The starting design is a nanobody that sits against a largely helical face of Cmr5, a CRISPR type III-B/RAMP module-associated protein from Caldicoprobacter faecalis. However plausible they look, the structures and binding effects described here are computed predictions, not measurements.

Target sequence: MYSSLESIINDVAFKIVERGVLADKGEIDNFLGVLSGDGVYAMWVYAKSKGKDEKLMNELKPVLQRIVPDKFRDGNDYESFFKEIAEDLPTLLFVKDILERILTYARYHAKAMEGSR

Starting nanobody: QVKLEESGGGLVQAGGSLRLSCAASERTFSTYYMAWFRQAPGAEREFVAVINRDGTRTYYADSVKGRFTISRDNAKVTVYLQMNNLKREDTAVYFCAVIVLIETGDVFGLKYYWGQGTQVTVSS

Predicted structure:
């Protein structure tokens, strides 16, 4: 049941690293720290402060369209999206869990690309 | 389809403790989250606590943080809510929820299954 979701998570994580959306393991760790400690909205605001919100959200769209299709609408009104999912805590936590898994796998991909030892 | 049986509610004095239990009937059912919600008379149902599939992550409403502890026993498909230092504002019907990830076509969604609720009344 979850194998297709796991496949999407792995693909998005790989593309975040392959396309250089997040530059290295250190930057991924910073994003993961904000996401885990302060939540999904805080991570988006952090991405915006780094000028990476558009690129990051573009890579996340395929997963968000599949896990929260009712709330993730056309266009780039991400602030309204994050406000809407915050109204349903299990949905917010589900999104947070999926994004944490994406960044965790991205961290592993970035480490592997740095020449693992 | 999932039958949920809550137990452990009752009347308790302020400062006291109660432990709620909720058992799901489906042993092979894949639960993504198990949760507790509550509803006071005339109020909307509100989130209390949630625990993920393997029990490694828990989340609480601010109003119960530090006083309530959620846990689960996956072998029994049972979720617990330990409620300590109870206050009058904790008086409510407490609902167990099982939250299942379902795949419909090419999308995923969370489907909620609710128990019938158990009354918790905190008196002075």
């Amino acid at each position: 049941m979850y194998s297709s979701l796991e496949s999407i998570i792995n693909d998005v994580a790989f593309k975040i690293v392959e396309r250089g959306v997040l530059a290295d393991k250190g930057e991924i760790d910073n994003f993961l720290g904000v996401l885990s400690g302060d939540g999904v909205y805080a991570m988006w605001v952090y991405a915006k402060s780094k000028g990476k919100d558009e690129k990051l959200m573009n890579e996340l769209k395929p997963v968000l369209q599949r896990i929260v299709p009712d709330k993730f609408r056309d266009g780039n009104d991400y602030e309204s999206f994050f406000k809407e999912i915050a109204e349903d805590l299990p949905t917010l936590l589900f999104v947070k869990d999926i994004l944490e898994r994406i960044l965790t796998y991205a961290r592993y991909h970035a480490k592997a690309m740095e020449g693992s030892r | 389809q999932v039958k949920l049986e809550e137990s452990g509610g009752g009347l308790v004095q302020a400062g006291g403790s109660l432990r709620l239990s909720c058992a799901a009937s489906e042993r092979t059912f894949s639960t993504y989250y198990m949760a507790w919600f509550r509803q006071a008379p005339g109020a909307e149902r509100e989130f209390v606590a949630v625990i993920n599939r393997d029990g490694t992550r828990t989340y609480y409403a601010d109003s119960v943080k530090g006083r309530f502890t959620i846990s689960r026993d996956n072998a029994k498909v049972t979720v617990y809510l330990q409620m300590n230092n109870l206050k009058r504002e904790d008086t409510a019907v407490y609902f167990c929820a099982v939250i299942v990830l379902i795949e419909t076509g090419d999308v995923f969604g969370l489907k909620y299954y609710w128990g019938q609720g158990t009354q918790v009344t905190v008196s002075s």

Residues are numbered sequentially along each chain, without an antibody scheme. The binder's Tyr32, Tyr33, Leu101 and Leu110 gather around target Phe94, while its Phe37, Phe47, Tyr59 and Ile99 cover target Leu89, Pro90 and Leu93. In CDR2, Arg57 forms salt bridges with target Asp97 and Glu100. In CDR3, Val107 and Phe108 lie against target Arg66 and its neighbors.

The first design changes glycine 109 to arginine in CDR3, and the predicted effect is positive. Glycine has no lasting contact with the target, whereas arginine reaches a salt bridge with target Asp70. That charge pair probably outweighs the contact lost between binder Phe108 and target Ser4. This becomes the working design.

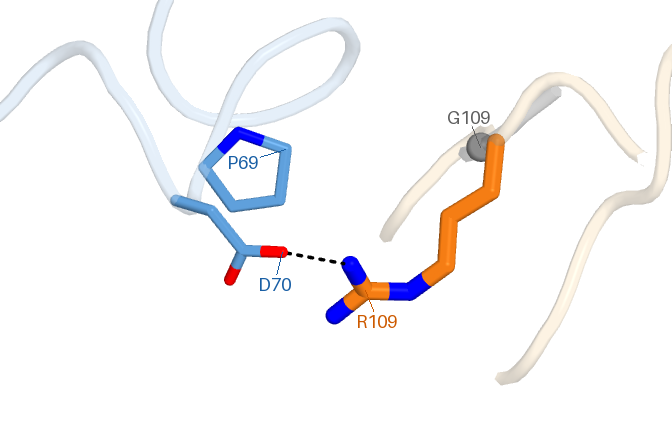
Glycine 109 to arginine, with the old residue in gray, the new one in orange, and target Pro69 and Asp70 in blue. Dashes in these pictures mark polar contacts in a single prediction; only those that persist from model to model count as bonds in the text.

Mutating aspartate 106 to glutamate, also in CDR3, has a neutral predicted effect. Aspartate only grazes target Arg66, and the longer glutamate forms a salt bridge with it. The cost of ordering and dehydrating these side chains may cancel the attraction. Aspartate stays.

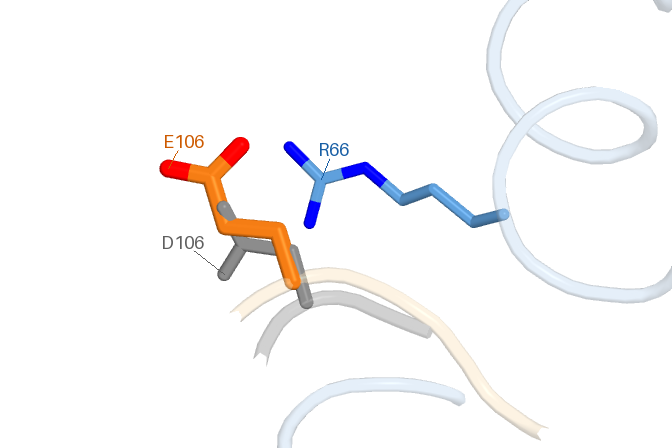
Aspartate 106 to glutamate beside target Arg66.

Next comes phenylalanine 108 to tyrosine, with essentially no predicted effect. Either ring rests against target Leu5, Arg66 and Ile67, and the backbone hydrogen bond to Arg66 persists. Tyrosine adds hydrogen bonds to target Ser4 and the Leu5 backbone, but these may merely replace bonds to water. The mutation is not kept.

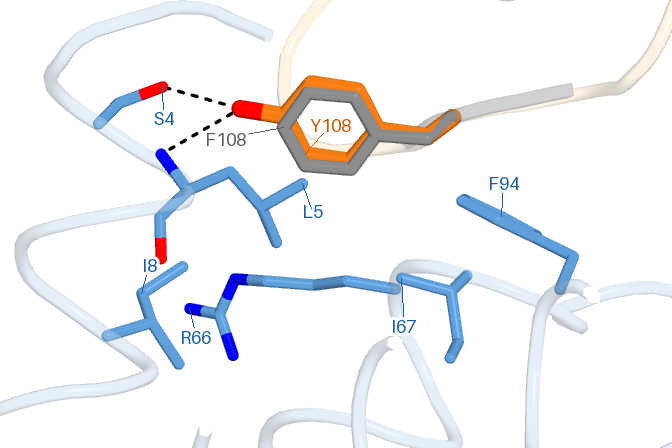
Phenylalanine 108 to tyrosine among target Ser4, Leu5, Ile8, Arg66, Ile67 and Phe94.

In CDR2, arginine 53 to phenylalanine is predicted to be neutral. Arginine has no stable partner on the target, while the ring touches target Met1. A chain end is often mobile and may offer little grip. The working design is unchanged.

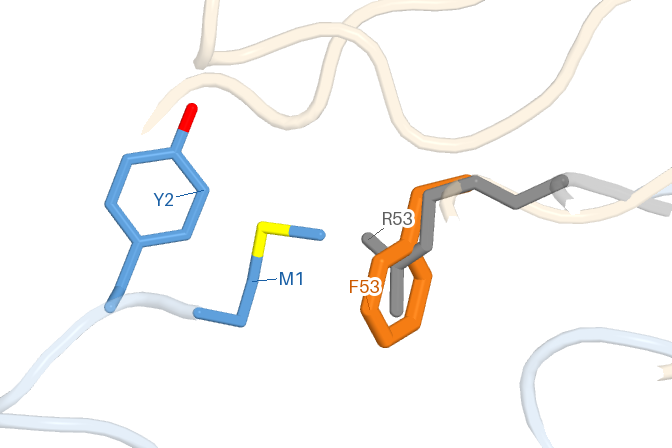
Arginine 53 to phenylalanine near target Met1 and Tyr2.

For leucine 101 to isoleucine in CDR3, the prediction is neutral. Leucine leans on target Tyr2 and Phe94. Isoleucine still meets Phe94 but engages Tyr2 through a backbone hydrogen bond. It looks like an even trade between similar hydrophobic residues, and leucine remains.

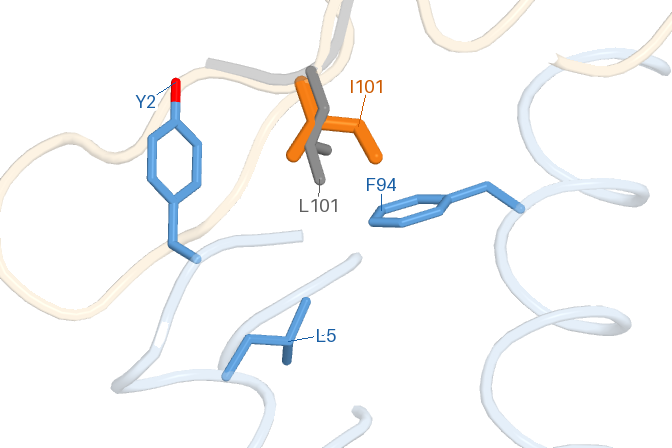
Leucine 101 to isoleucine with target Tyr2, Leu5 and Phe94.

Changing leucine 101 to proline has a strongly positive predicted effect. Proline keeps the contact with target Phe94 and gives up Tyr2. Elsewhere, binder Phe47 gains contact with target Pro90, and binder Asn52 and Arg57 with target Leu93. Meanwhile binder Tyr32 leaves Phe94, and binder Tyr33 loses its hydrogen bonds to the target backbone.

These exchanges do not obviously explain so large a gain. Proline restricts the backbone, so it may hold CDR3 in a shape that suits this surface. It joins Arg109 in the working design.

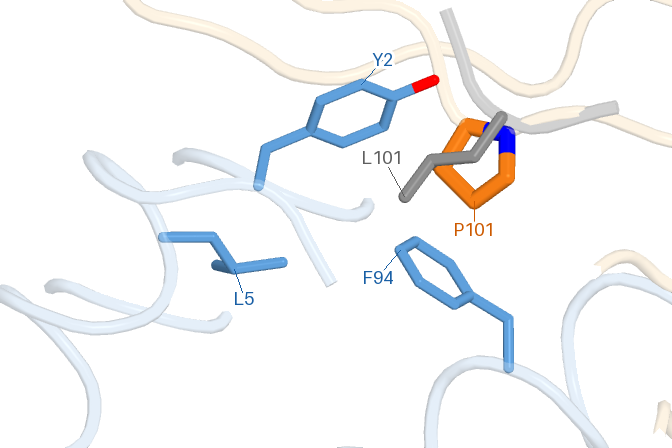
Leucine 101 to proline with target Tyr2, Leu5 and Phe94.

On this background, aspartate 106 to glutamate is tried again, and its predicted effect is neutral. Both residues hydrogen-bond to target Arg66 through their backbone, which would explain why side-chain length matters little. Aspartate is retained.

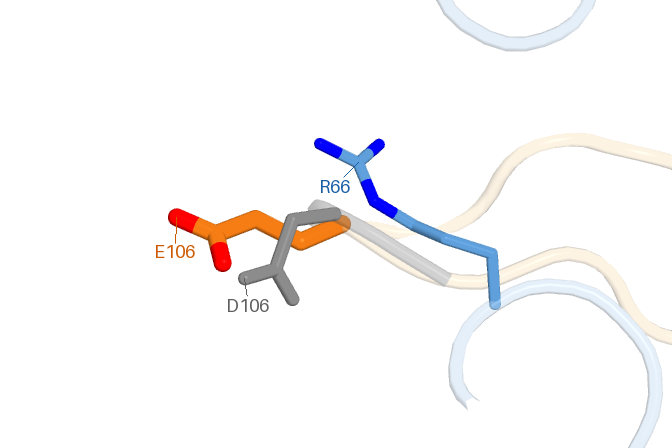
Aspartate 106 to glutamate next to target Arg66.

One position along, valine 107 to aspartate comes out strongly negative in the prediction. Valine nestles against target Arg66 and Pro69, but aspartate keeps only Pro69 and forms no salt bridge with the arginine. This spot seems to need a nonpolar surface despite the positive charge nearby, and valine stays.

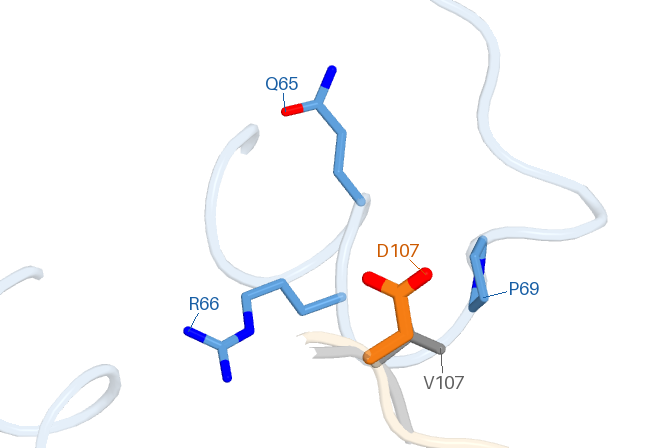
Valine 107 to aspartate near target Gln65, Arg66 and Pro69.

With arginine 57 to tyrosine in CDR2, the predicted effect is strongly negative. In the working design, arginine pairs with target Glu100, hydrogen-bonds to the backbone of target Ser36, and lies along target Leu93 and the like-charged Lys96. Tyrosine retains only the Lys96 contact, and binder Phe47, Asn52 and Tyr59 lose some packing. The stiff ring may unsettle its surroundings while offering no polar bond in return. It is discarded.

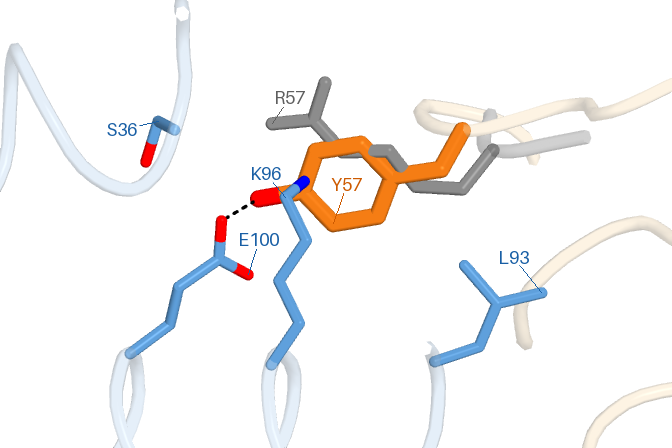
Arginine 57 to tyrosine with target Ser36, Leu93, Lys96 and Glu100.

Back in CDR3, leucine 110 to methionine has a large negative predicted effect. Leucine spans target Pro90, Thr91 and Phe94, while methionine reaches only Phe94. Both are hydrophobic, so leucine's branched shape is probably what fits here. The working design keeps it.

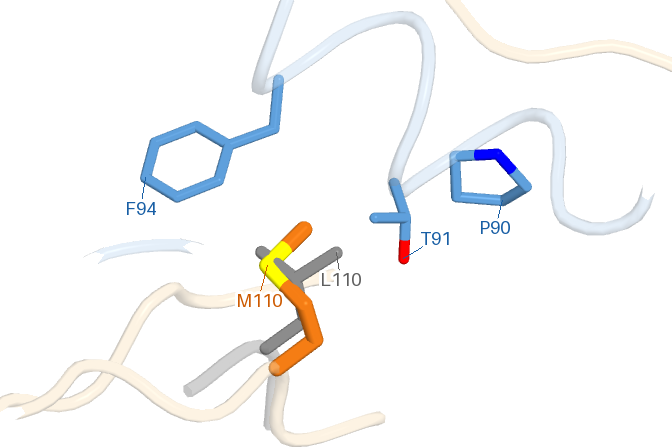
Leucine 110 to methionine against target Pro90, Thr91 and Phe94.

The next design takes proline 101 to asparagine, and the prediction is sharply negative. Proline sits against target Phe94, but the asparagine variant cannot be placed reliably on the target, leaving no contacts to compare. A polar side chain plausibly suits this site less than leucine, isoleucine or proline, and the backbone restraint is gone too. Proline stays.

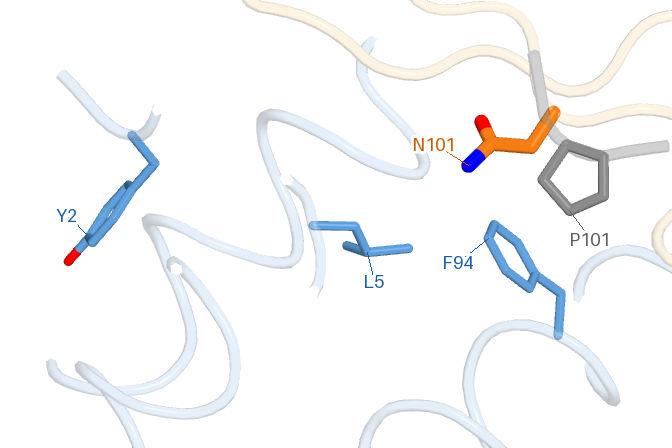
Proline 101 to asparagine with target Tyr2, Leu5 and Phe94.

In CDR1, tyrosine 33 to lysine is predicted to be strongly negative. Tyrosine covers target Leu93 and Phe94 while hydrogen-bonding to target Asp97. The lysine variant yields no trustworthy binding arrangement. Presumably a flexible, charged chain cannot replace the ring on this hydrophobic patch, even with an acid close by. The mutation is dropped.

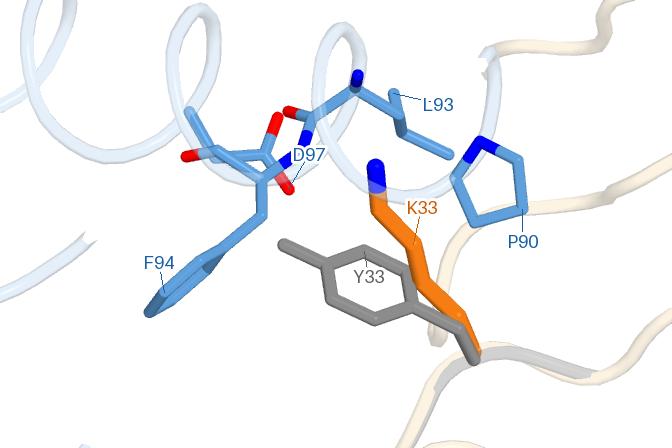
Tyrosine 33 to lysine, laid onto the earlier design's pose, with target Pro90, Leu93, Phe94 and Asp97.

Mutating glutamate 103 to tryptophan in CDR3 gives a negative predicted effect. A hydrogen bond to target Ser4 is exchanged for contact with target Met1. Binder Asp106 also loses its backbone bond to target Arg66, and binder Leu110 comes away from target Pro90, suggesting that the bulky ring shifts the loop. Glutamate remains.

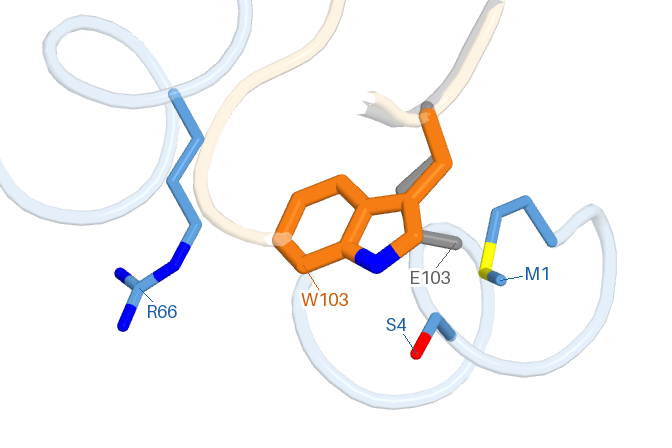
Glutamate 103 to tryptophan near target Met1, Ser4 and Arg66.

For asparagine 52 to aspartate in CDR2, the predicted effect is neutral. The two are alike in shape, and both touch target Leu93. A salt bridge appears between binder Arg53 and target Asp97 without evident benefit, and the mutation is not carried forward.

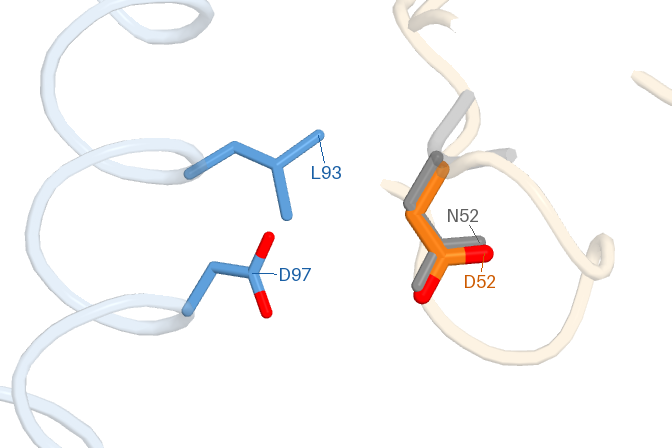
Asparagine 52 to aspartate beside target Leu93 and Asp97.

Changing arginine 57 to lysine is neutral in the prediction. Lysine preserves the contacts with target Leu93 and Glu100 and adds a salt bridge to target Asp97. It no longer meets target Ser36 or Lys96, and binder Asn52 loses touch with Leu93. Gains and losses seem to balance, so the working design stands.

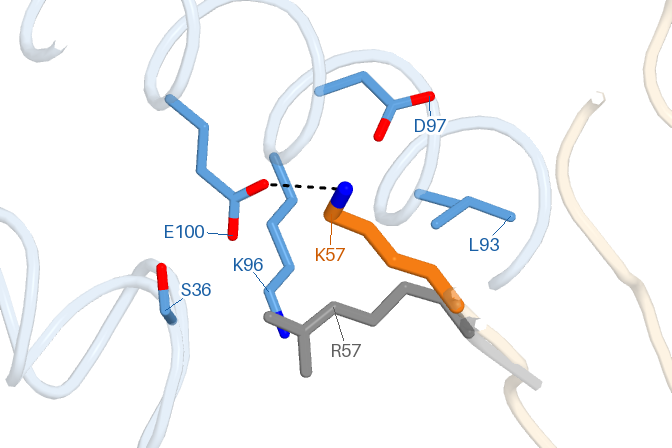
Arginine 57 to lysine with target Ser36, Leu93, Lys96, Asp97 and Glu100.

At the same position, arginine 57 to serine has a positive predicted effect. Serine gives up the contacts with target Ser36, Leu93 and Glu100, but hydrogen-bonds to target Lys96, and binder Asn52 gains a hydrogen bond to target Asp97. The likely advantage is that Lys96 now has a small polar partner, which arginine, lysine and tyrosine do not provide. Serine enters the working design.

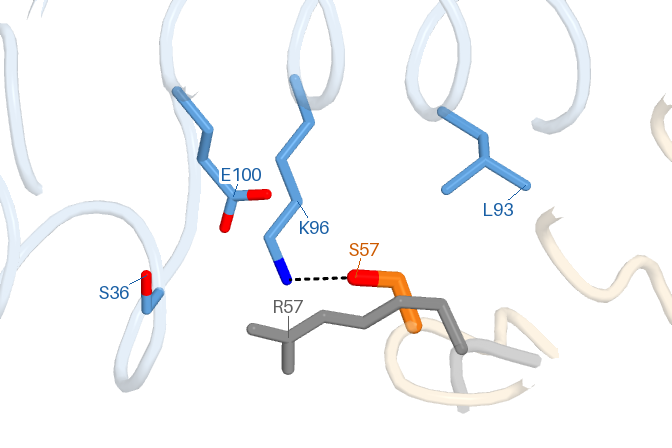
Arginine 57 to serine with target Ser36, Leu93, Lys96 and Glu100.

Also in CDR2, valine 50 to phenylalanine brings a strongly negative predicted effect. Both residues touch target Leu93, but with the ring present, binder Tyr33 and Asn52 lose that leucine and binder Tyr59 loses target Leu92. Phenylalanine appears to crowd out its neighbors, and a new contact between binder Tyr112 and target Pro90 does not compensate. Valine is kept.

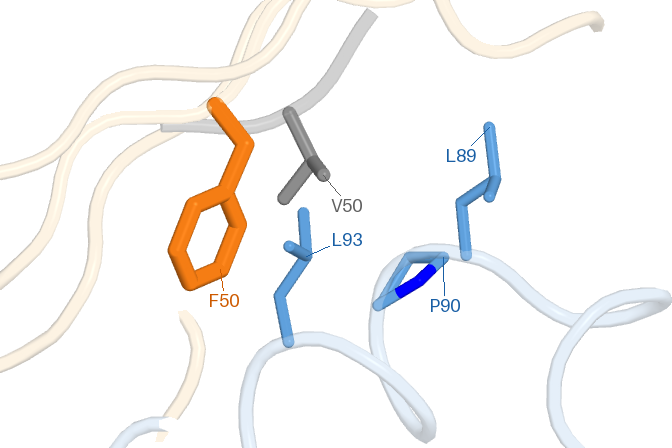
Valine 50 to phenylalanine against target Leu89, Pro90 and Leu93.

The best design overall combines glycine 109 to arginine, leucine 101 to proline and arginine 57 to serine. Relative to the start, the predicted effect is strongly positive, and the interface is modelled with confidence.

Final nanobody: QVKLEESGGGLVQAGGSLRLSCAASERTFSTYYMAWFRQAPGAEREFVAVINRDGTSTYYADSVKGRFTISRDNAKVTVYLQMNNLKREDTAVYFCAVIVPIETGDVFRLKYYWGQGTQVTVSS

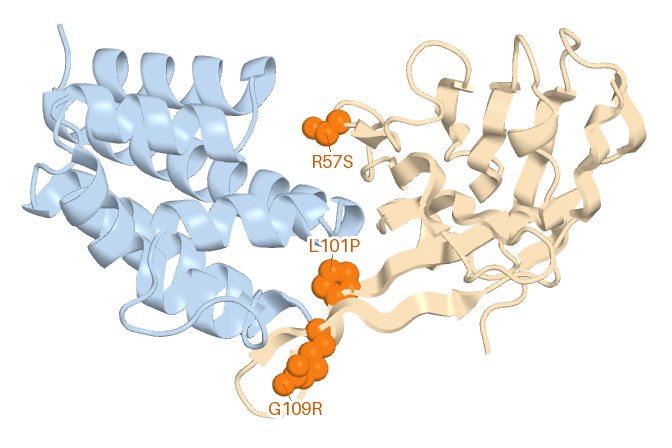
The final complex, with the target in pale blue, the binder in pale orange and the side chains that differ from the start as orange spheres.

Against this target, the predictions favor a closely fitted cover over Leu89, Pro90, Leu93 and Phe94. On the binder, that means aromatic Tyr33, compact Val50, rigid Pro101 and branched Leu110, supported by the rings of Phe47 and Tyr59. Nonpolar Val107 and an aromatic residue at 108 extend the binder's footprint around target Arg66. Among polar contacts, the predictions favor arginine at 109 facing target Asp70, glutamate at 103 facing target Ser4, and a small, uncharged serine at 57 facing target Lys96.

They disfavor bulky rings at binder positions 50, 57 and 103, charged or polar replacements like those tried at 33, 101 and 107, and methionine at 110. An extra hydrogen bond or salt bridge often leaves predicted binding unchanged, so preserving the hydrophobic fit comes first.